# Mutations in a nanobody modelled against a Xanthomonadales Hpt domain

The target is an Hpt domain-containing protein from a Xanthomonadales bacterium.

Target sequence: MTRLSSEAQAQQARLQQKYFDSLPAKRASLAGDWERVQSSDWSDAALAALKAGVHRLAGSAGSYGFDQLGEAAAQLESSLRSGSGAAGFRELIGRQVRELQQALDDGESMACLPRTSKHR

Starting nanobody (VHH), numbered sequentially rather than by an antibody scheme: QVQLVESGGGLVQAGGSLRLSCAASGSIAGVLQAGWYRQAPGKQRELVAAIYSNGITEYADSVKGRFTLSRDNAKNTVYLQMNSLKPEDTAVYYCNVVDDIAYWGQGTQVTVSS

The predicted pose of the binder on its target:
Amino acid sequence: MTRLSSEAQAQQARLQQKYFDSLPAKRASLAGDWERVQSSDWSDAALAALKAGVHRLAGSAGSYGFDQLGEAAAQLESSLRSGSGAAGFRELIGRQVRELQQALDDGESMACLPRTSKHR
Amino acid sequence: QVQLVESGGGLVQAGGSLRLSCAASGSIAGVLQAGWYRQAPGKQRELVAAIYSNGITEYADSVKGRFTLSRDNAKNTVYLQMNSLKPEDTAVYYCNVVDDIAYWGQGTQVTVSS
Repeated sequence: MTRLSSEAQAQQARLQQKYFDSLPAKRASLAGDWERVQSSDWSDAALAALKAGVHRLAGSAGSYGFDQLGEAAAQLESSLRSGSGAAGFRELIGRQVRELQQALDDGESMACLPRTSKHR
Repeated sequence: QVQLVESGGGLVQAGGSLRLSCAASGSIAGVLQAGWYRQAPGKQRELVAAIYSNGITEYADSVKGRFTLSRDNAKNTVYLQMNSLKPEDTAVYYCNVVDDIAYWGQGTQVTVSS
């Protein structure tokens, strides 16, 4: 084995960049899943699709260094798993979808992190 | 790792058609997104067309009605049918597949002469 610890770190950074590059697709997919939930009047099929996409985000984001995204996805996944029995369910899911969308937007802006000192 | 190999690019006269193919080395049946981006000289890479696992499709406004994205999961292949080509469509076209991470092909040149 000729591999060094710094080589492993460089490979991890490349994978994190590839995850970052995937965020626009994830945002578009979430938006579409959410639109279908609303347009289908919360059909079981649309909810299942939303849940599957959210589960994938919850399971992957932290491994690539996107902890806030992973936390937002896990919160929404938990709410979706708890089921639709309560009167406040739709409002809760709507709020948590917006929070997840914000976390995706924040993740996509990571390349624009406050490097405003460079503009000075 | 998924490898993507594009084919079908070339030189075509304005008004003509091309069909791009992207062969994946592994299954694309469960991927989040499959599609095509393009990059013209001196410009940023832009989305051309994408199909998502939830069935939603996206097209750049500049290609709507002219380009059609499709995929064949049994062949692990994504297609872009490009009709009514314009010189402004001249670019390197990249296949893109997203699962947890984004995969890219090396690109295929499309040149549309007037």

All structures and binding outcomes described here are computational estimates, and none has been measured.

## G55D/A102Q

One would expect the G55D/A102Q mutant to bind far more weakly than the starting nanobody, which serves as the reference. In the reference, CDR2 residue G55 only grazes target R36, while A102 in CDR3 lies against target D21 and S22 and forms a backbone-to-backbone hydrogen bond with K18. The mutant cannot be placed reliably on the target, so its contacts are unknown, and the loss cannot be assigned to either mutation.

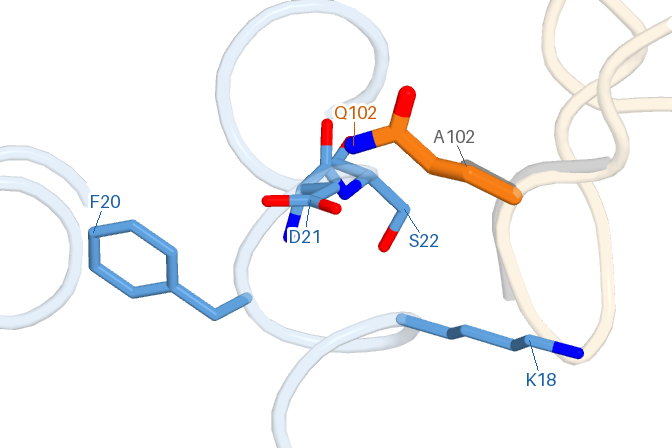
A102Q overlaid on the reference pose near target K18, F20, D21 and S22, with the old side chain in gray, the new one in orange and target residues in blue. Only one of the repeated predictions is pictured each time, with dashes for its possible hydrogen bonds; the text goes by what most predictions agree on, which may be fewer bonds.

## L32W/Q33R

Computationally, the binder carrying L32W/Q33R in CDR1 compares favorably with the reference. L32 rests on target A25, K26 and S29; the tryptophan leaves A25 but extends to L30, G53 and R56. Binder position 33 touches target A25 as either glutamine or arginine. Elsewhere, binder Y52 loses target A25, and binder N54 loses hydrogen bonds to target S29 and R36. The broad indole plausibly outweighs these losses, although the two mutations are not separated. This mutant becomes the reference.

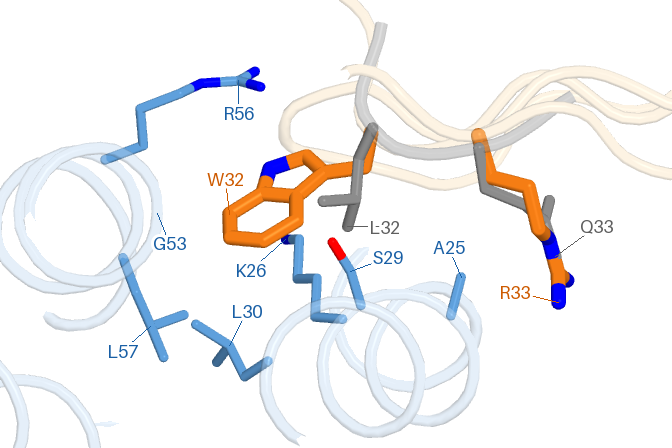
L32W/Q33R with target A25, K26, S29, L30, G53, R56 and L57.

## Y52W/D100E

With Y52W/D100E on the binder, predicted affinity decreases relative to the reference. In CDR2, W52 adds target A25 to the tyrosine's contacts with A28 and S29. In CDR3, E100 keeps the backbone hydrogen bonds to target S22 and K26, and exchanges contact with Y64 for a salt bridge to R56 and a hydrogen bond to S60. However, binder W32 loses target L30, and binder N54 loses its hydrogen bond to target D33. The local gains may come at the expense of fit elsewhere.

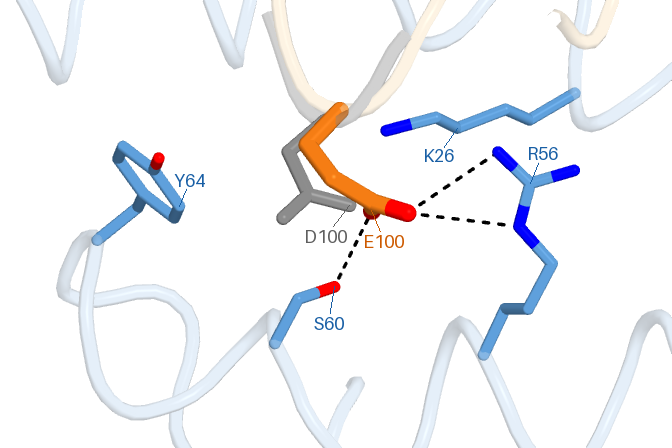
D100E with target K26, R56, S60 and Y64.

## G30K/D100F

The G30K/D100F mutant is expected to bind much more weakly than the reference. In the reference, the backbone of CDR1 residue G30 hydrogen-bonds to target R56, while binder D100 lies against target Y64 and makes backbone hydrogen bonds to S22 and K26. No dependable complex emerges for the mutant. Adding a positive charge and removing a negative one near the target's basic K26 and R56 could be unfavorable, as could the extra bulk.

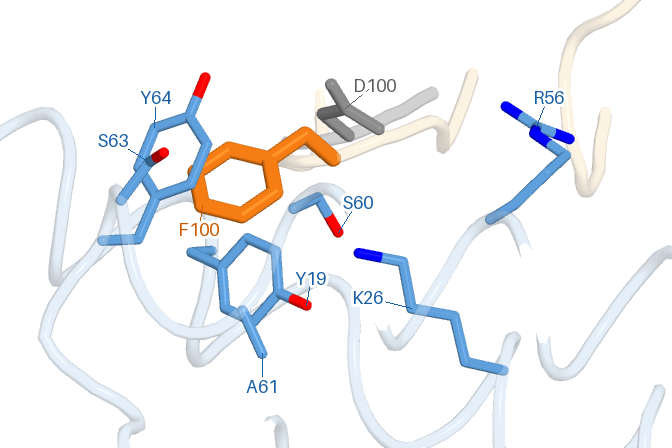
D100F overlaid on the reference pose, with nearby target residues including K26, R56, S60 and Y64.

## Y52R

In the calculations, the binder carrying Y52R compares very unfavorably with the reference. The tyrosine lies against target A28 and S29, whereas arginine only brushes A28, and the hydrogen bond from binder N54 to target D33 disappears. These small helical residues offer a surface that probably suits a flat ring better than a flexible, charged chain.

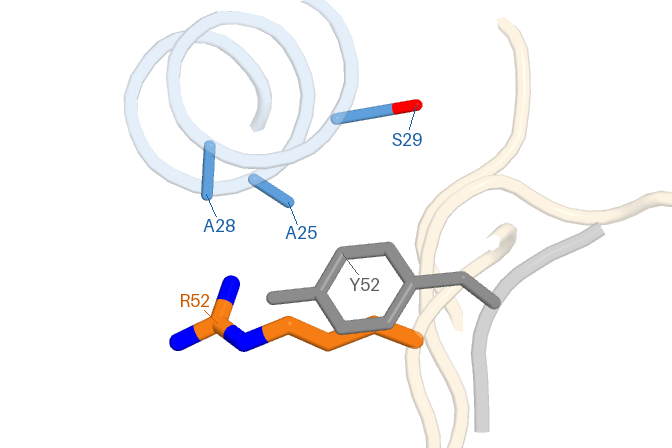
Y52R with target A25, A28 and S29.

## R33Y/I56W

The R33Y/I56W mutations lower predicted affinity relative to the reference. Binder position 33 rests on target A25 before and after, and position 56 in CDR2 remains only marginally in touch with target R36. Neither aromatic ring finds a new partner, and the contacts do not explain the decline.

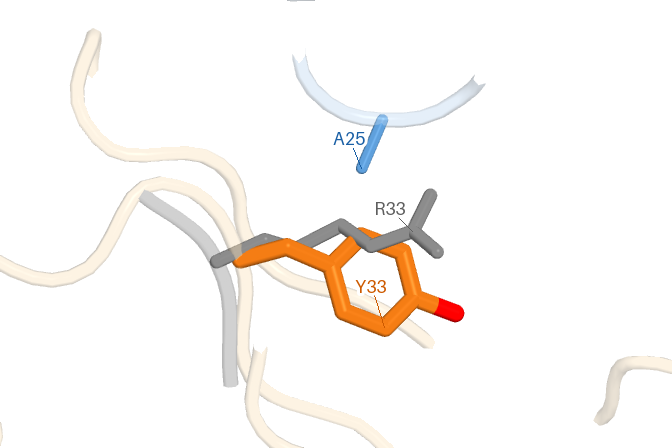
R33Y beside target A25.

## Y52F/I101Q

One would expect Y52F/I101Q to bind far less tightly than the reference. Binder Y52, which covers target A28 and S29, loses its hydroxyl, while CDR3 residue I101, which sits against target K18, Y19 and Y64, becomes polar. The mutant's position on the target is uncertain. An amide is a plausible mismatch for two tyrosine rings and the aliphatic stem of a lysine, but the missing hydroxyl may also matter.

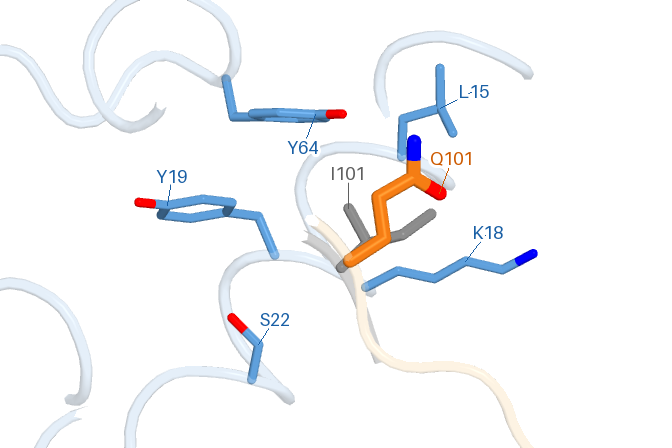
I101Q overlaid on the reference pose near target L15, K18, Y19, S22 and Y64.

## I101L

Computationally, the binder carrying I101L binds better than the reference. Leucine meets the same target residues as isoleucine, namely K18, Y19 and Y64, and binder N54 regains its backbone hydrogen bond to target R36. The mutation preserves size and hydrophobicity while moving the branch point outward, so a better match of shape is a reasonable inference. The reference now carries L32W/Q33R/I101L.

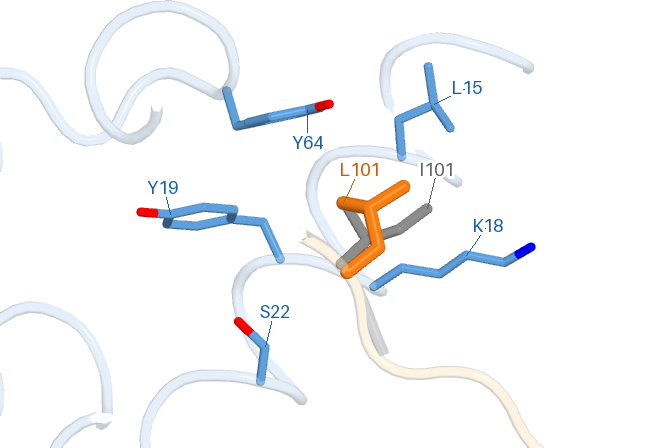
I101L with target L15, K18, Y19, S22 and Y64.

## W32Q/Y52I

With W32Q/Y52I on the binder, predicted affinity falls sharply relative to the reference. Binder W32 spans target K26, S29, L30, G53 and R56, and binder Y52 currently covers target A25, A28 and S29. Without these aromatic side chains, the modelling yields no trustworthy arrangement of the two proteins. Lost packing surface is a likely cause, though the share of each mutation is unknown.

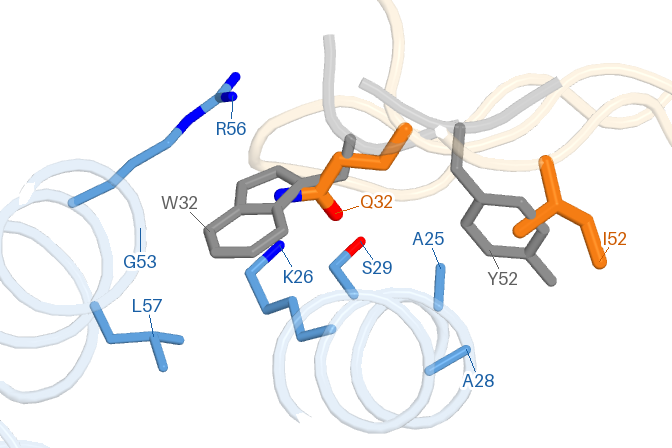
W32Q/Y52I with target A25, K26, A28, S29, G53, R56 and L57.

## V31E

The V31E mutant is expected to bind more weakly than the reference. This CDR1 position makes only glancing contact with target R56 as either valine or glutamate, and no salt bridge forms. The contacts leave the loss unexplained, but they illustrate that placing an acid near an arginine does not ensure that the two pair.

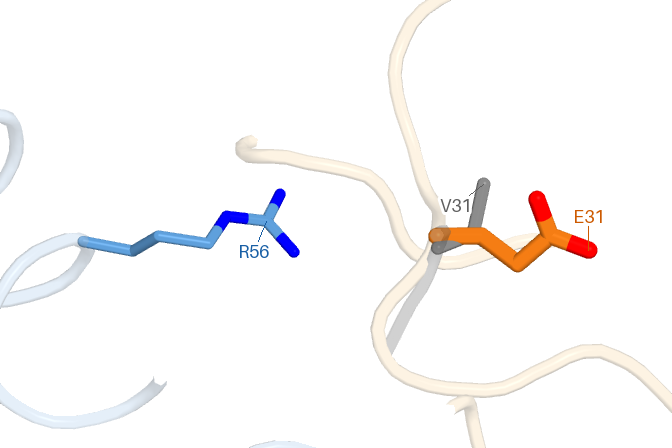
V31E beside target R56.

## R33L

In the calculations, the binder carrying R33L performs comparably to the reference. Leucine rests on target A25 just as arginine does, suggesting that the contact needs some aliphatic surface but no positive charge. This also points, indirectly, to tryptophan as the main contributor in L32W/Q33R. The reference keeps R33.

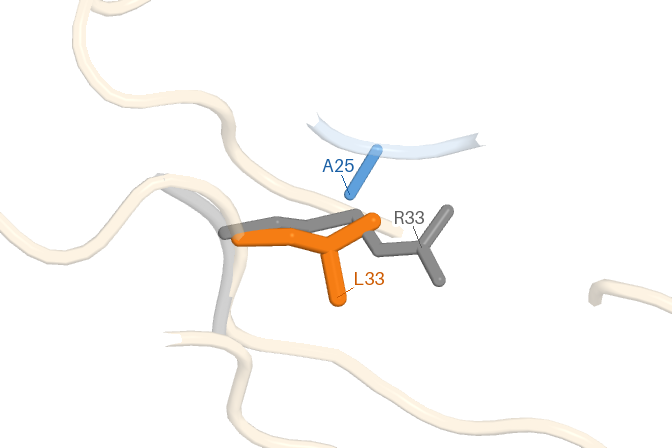
R33L beside target A25.

## W32Y

The W32Y mutation greatly reduces predicted affinity relative to the reference. Tyrosine retains the contacts with target K26 and R56 but loses those with S29, L30 and G53. Aromatic character alone therefore seems insufficient. The fused rings of tryptophan appear to fill a space between target helices that the narrower, hydroxyl-tipped ring does not.

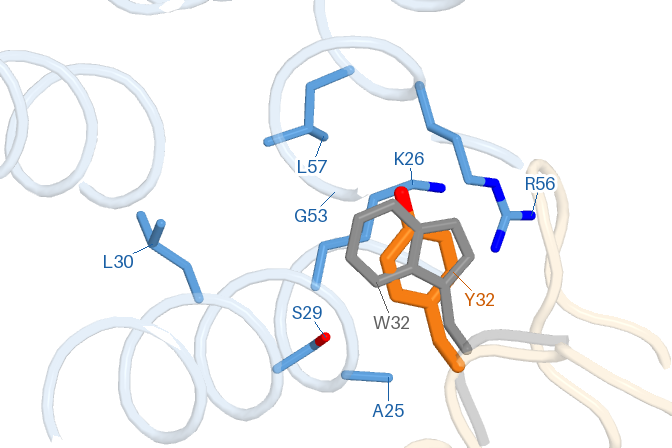
W32Y with target A25, K26, S29, L30, G53, R56 and L57.

## Y52W/V98Y

One would expect the Y52W/V98Y mutant to bind much less tightly than the reference. Binder Y52 lies over target A25, A28 and S29, and CDR3 residue V98 over target S22 and A25. The mutant has no reliably predicted binding mode. Enlarging two side chains that share target A25 may crowd the helix. Since W52 still gives a defined complex in Y52W/D100E, suspicion falls on Y98 or on the combination.

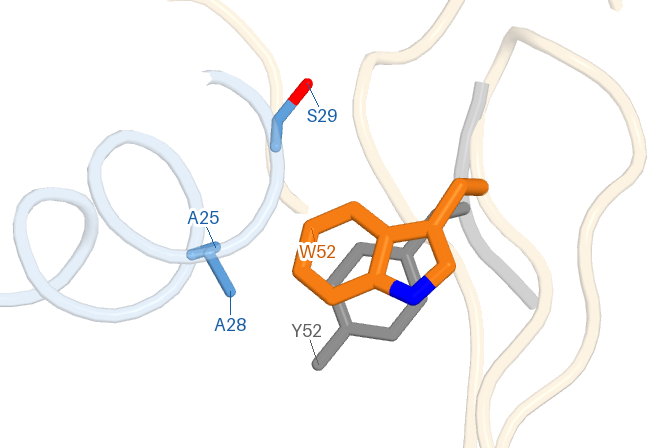
Y52W with target A25, A28 and S29.

## L101F

Computationally, the binder carrying L101F compares unfavorably with the reference. Phenylalanine keeps the leucine's contacts with target K18, Y19 and Y64 and also reaches L15, while binder D99 gains a backbone hydrogen bond to target K26. These additions do not account for the decline. The site may accommodate leucine's shape better than a rigid ring or the β-branched isoleucine.

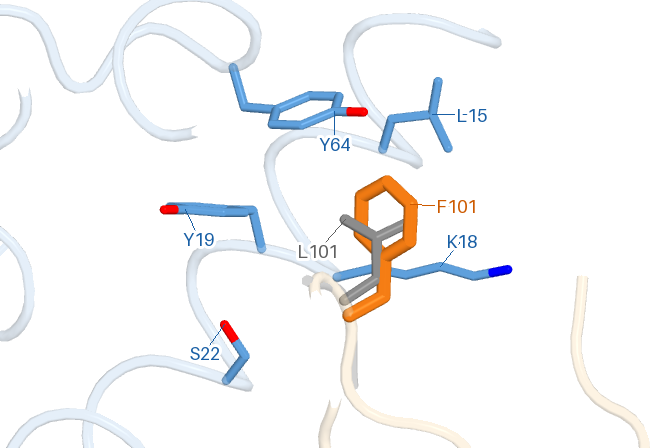
L101F with target L15, K18, Y19, S22 and Y64.

## S53A

With S53A in the binder's CDR2, predicted affinity roughly matches that of the reference. The serine hydrogen-bonds to target S29, whereas alanine makes no persistent contact, and binder N54 loses its backbone hydrogen bond to target R36. Both bonds seem dispensable, perhaps because water can satisfy the same groups. The reference retains the serine.

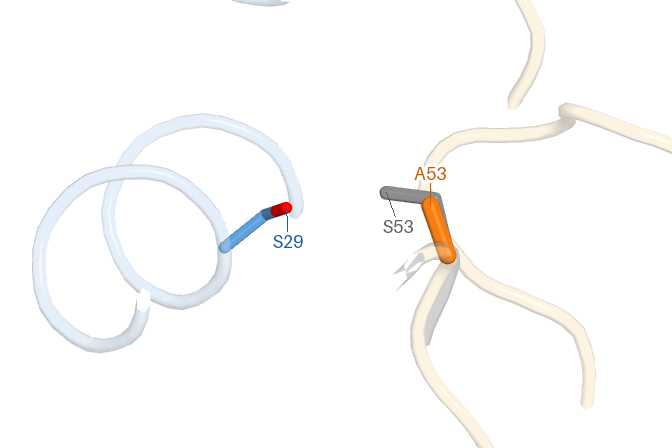
S53A beside target S29.

## A102I

The A102I mutant is expected to bind more tightly than the reference. Isoleucine preserves the backbone-to-backbone hydrogen bond with target K18 and the contacts with D21 and S22, and it now also packs against K18. The larger side chain probably covers the nonpolar part of this lysine, which shows how a charged residue can offer a hydrophobic surface. The reference becomes L32W/Q33R/I101L/A102I.

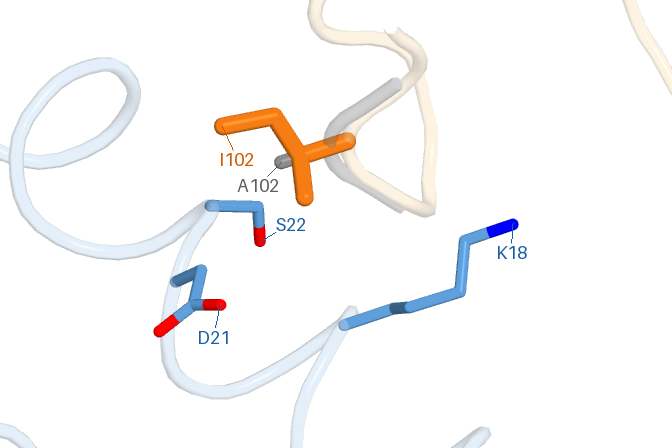
A102I with target K18, D21 and S22.

## D100E

In the calculations, the binder carrying D100E alone is comparable to the reference, which keeps its aspartate. Glutamate maintains the backbone hydrogen bond to target K26 but loses contact with S60, while binder Y103 gains contact with target K18. The salt bridge to target R56 seen in Y52W/D100E does not recur. Either acid appears acceptable, which hints that Y52W is the costly part of that double mutant, although the backgrounds differ.

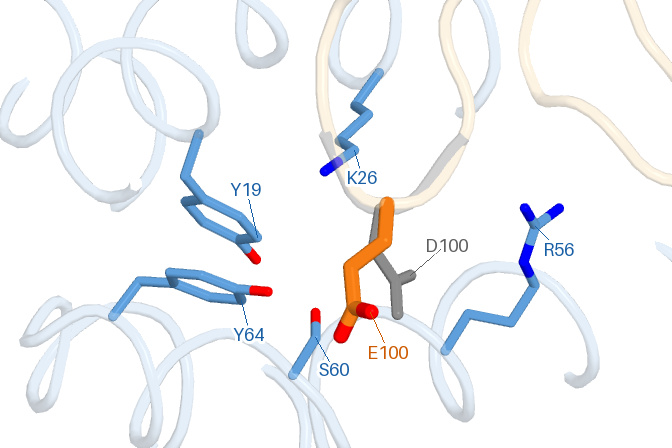
D100E with target Y19, K26, R56, S60 and Y64.

## I56L/I102A

The I56L/I102A mutations decrease predicted affinity relative to the reference. Binder position 56 trades faint contacts with target G32 and R36 for a similarly faint one with A28. A102 keeps the backbone hydrogen bond to target K18 but no longer packs against that residue. Because this reverses the favorable A102I mutation, the alanine probably contributes to the loss; the effect of I56L alone is unknown.

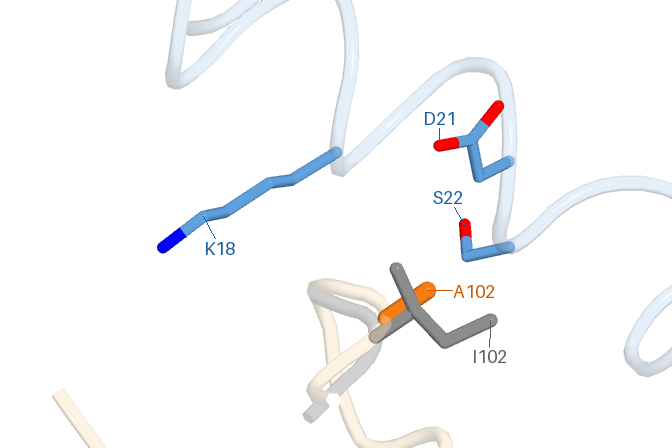
I102A with target K18, D21 and S22.

## W32Y

One would expect W32Y, now in the background containing I102, to bind far more weakly than the reference. Here the tryptophan contacts target L57 as well as K26, S29, L30, G53 and R56, whereas tyrosine again keeps only K26 and R56. The added packing in CDR3 apparently cannot compensate for the missing indole, and the mutation is not retained.

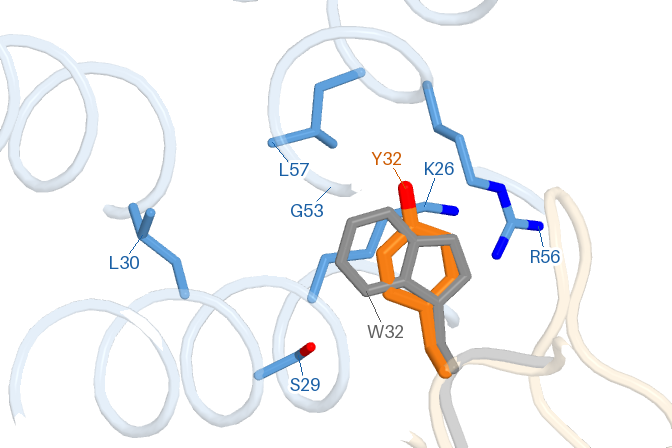
W32Y with target K26, S29, L30, G53, R56 and L57.

## What the predictions favor

The best design overall carries L32W/Q33R/I101L/A102I. It is predicted to bind far better than the starting nanobody, and its interface is modelled with confidence.

Final sequence: QVQLVESGGGLVQAGGSLRLSCAASGSIAGVWRAGWYRQAPGKQRELVAAIYSNGITEYADSVKGRFTLSRDNAKNTVYLQMNSLKPEDTAVYYCNVVDDLIYWGQGTQVTVSS

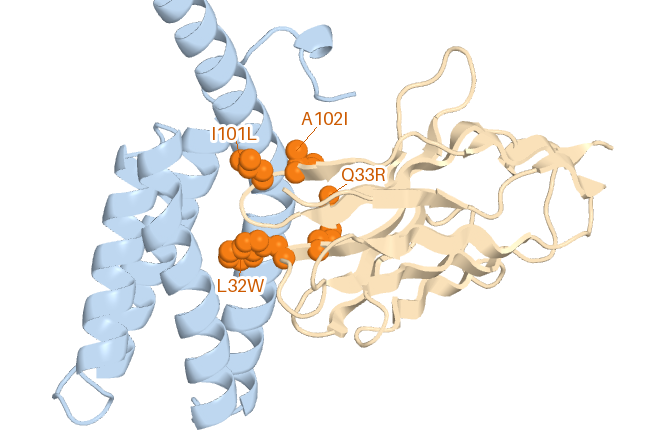
The whole final complex, with the target in pale blue, the binder in pale orange and the side chains that differ from the start as orange spheres.

The predictions favor well-fitted nonpolar surfaces along the target's helices. Binder position 32 calls for tryptophan, spanning target K26, S29, L30, G53, R56 and L57. Position 52 does best with tyrosine over target A25, A28 and S29, although only arginine is tested there in isolation. In CDR3, leucine is preferred at 101, against target K18, Y19 and Y64, and isoleucine at 102, against target K18, D21 and S22.

Polar contacts surround this packing. The backbones of binder G30, D100 and I102 hydrogen-bond to target R56, K26 and K18, respectively. Binder D99 forms a salt bridge with target R56, and binder N54 hydrogen-bonds to target D33, though neither position is varied. There is latitude at binder position 33 (arginine or leucine), 53 (serine or alanine) and 100 (either acid).

The predictions argue against tyrosine at binder position 32, arginine at 52, glutamate at 31 and phenylalanine at 101. With less certainty, since the evidence comes from double mutants, they also discourage glutamine at 32 or 101 and bulky replacements at 30, 98 or 100. At this site, a side chain's fit appears to matter more than the number of contacts it makes.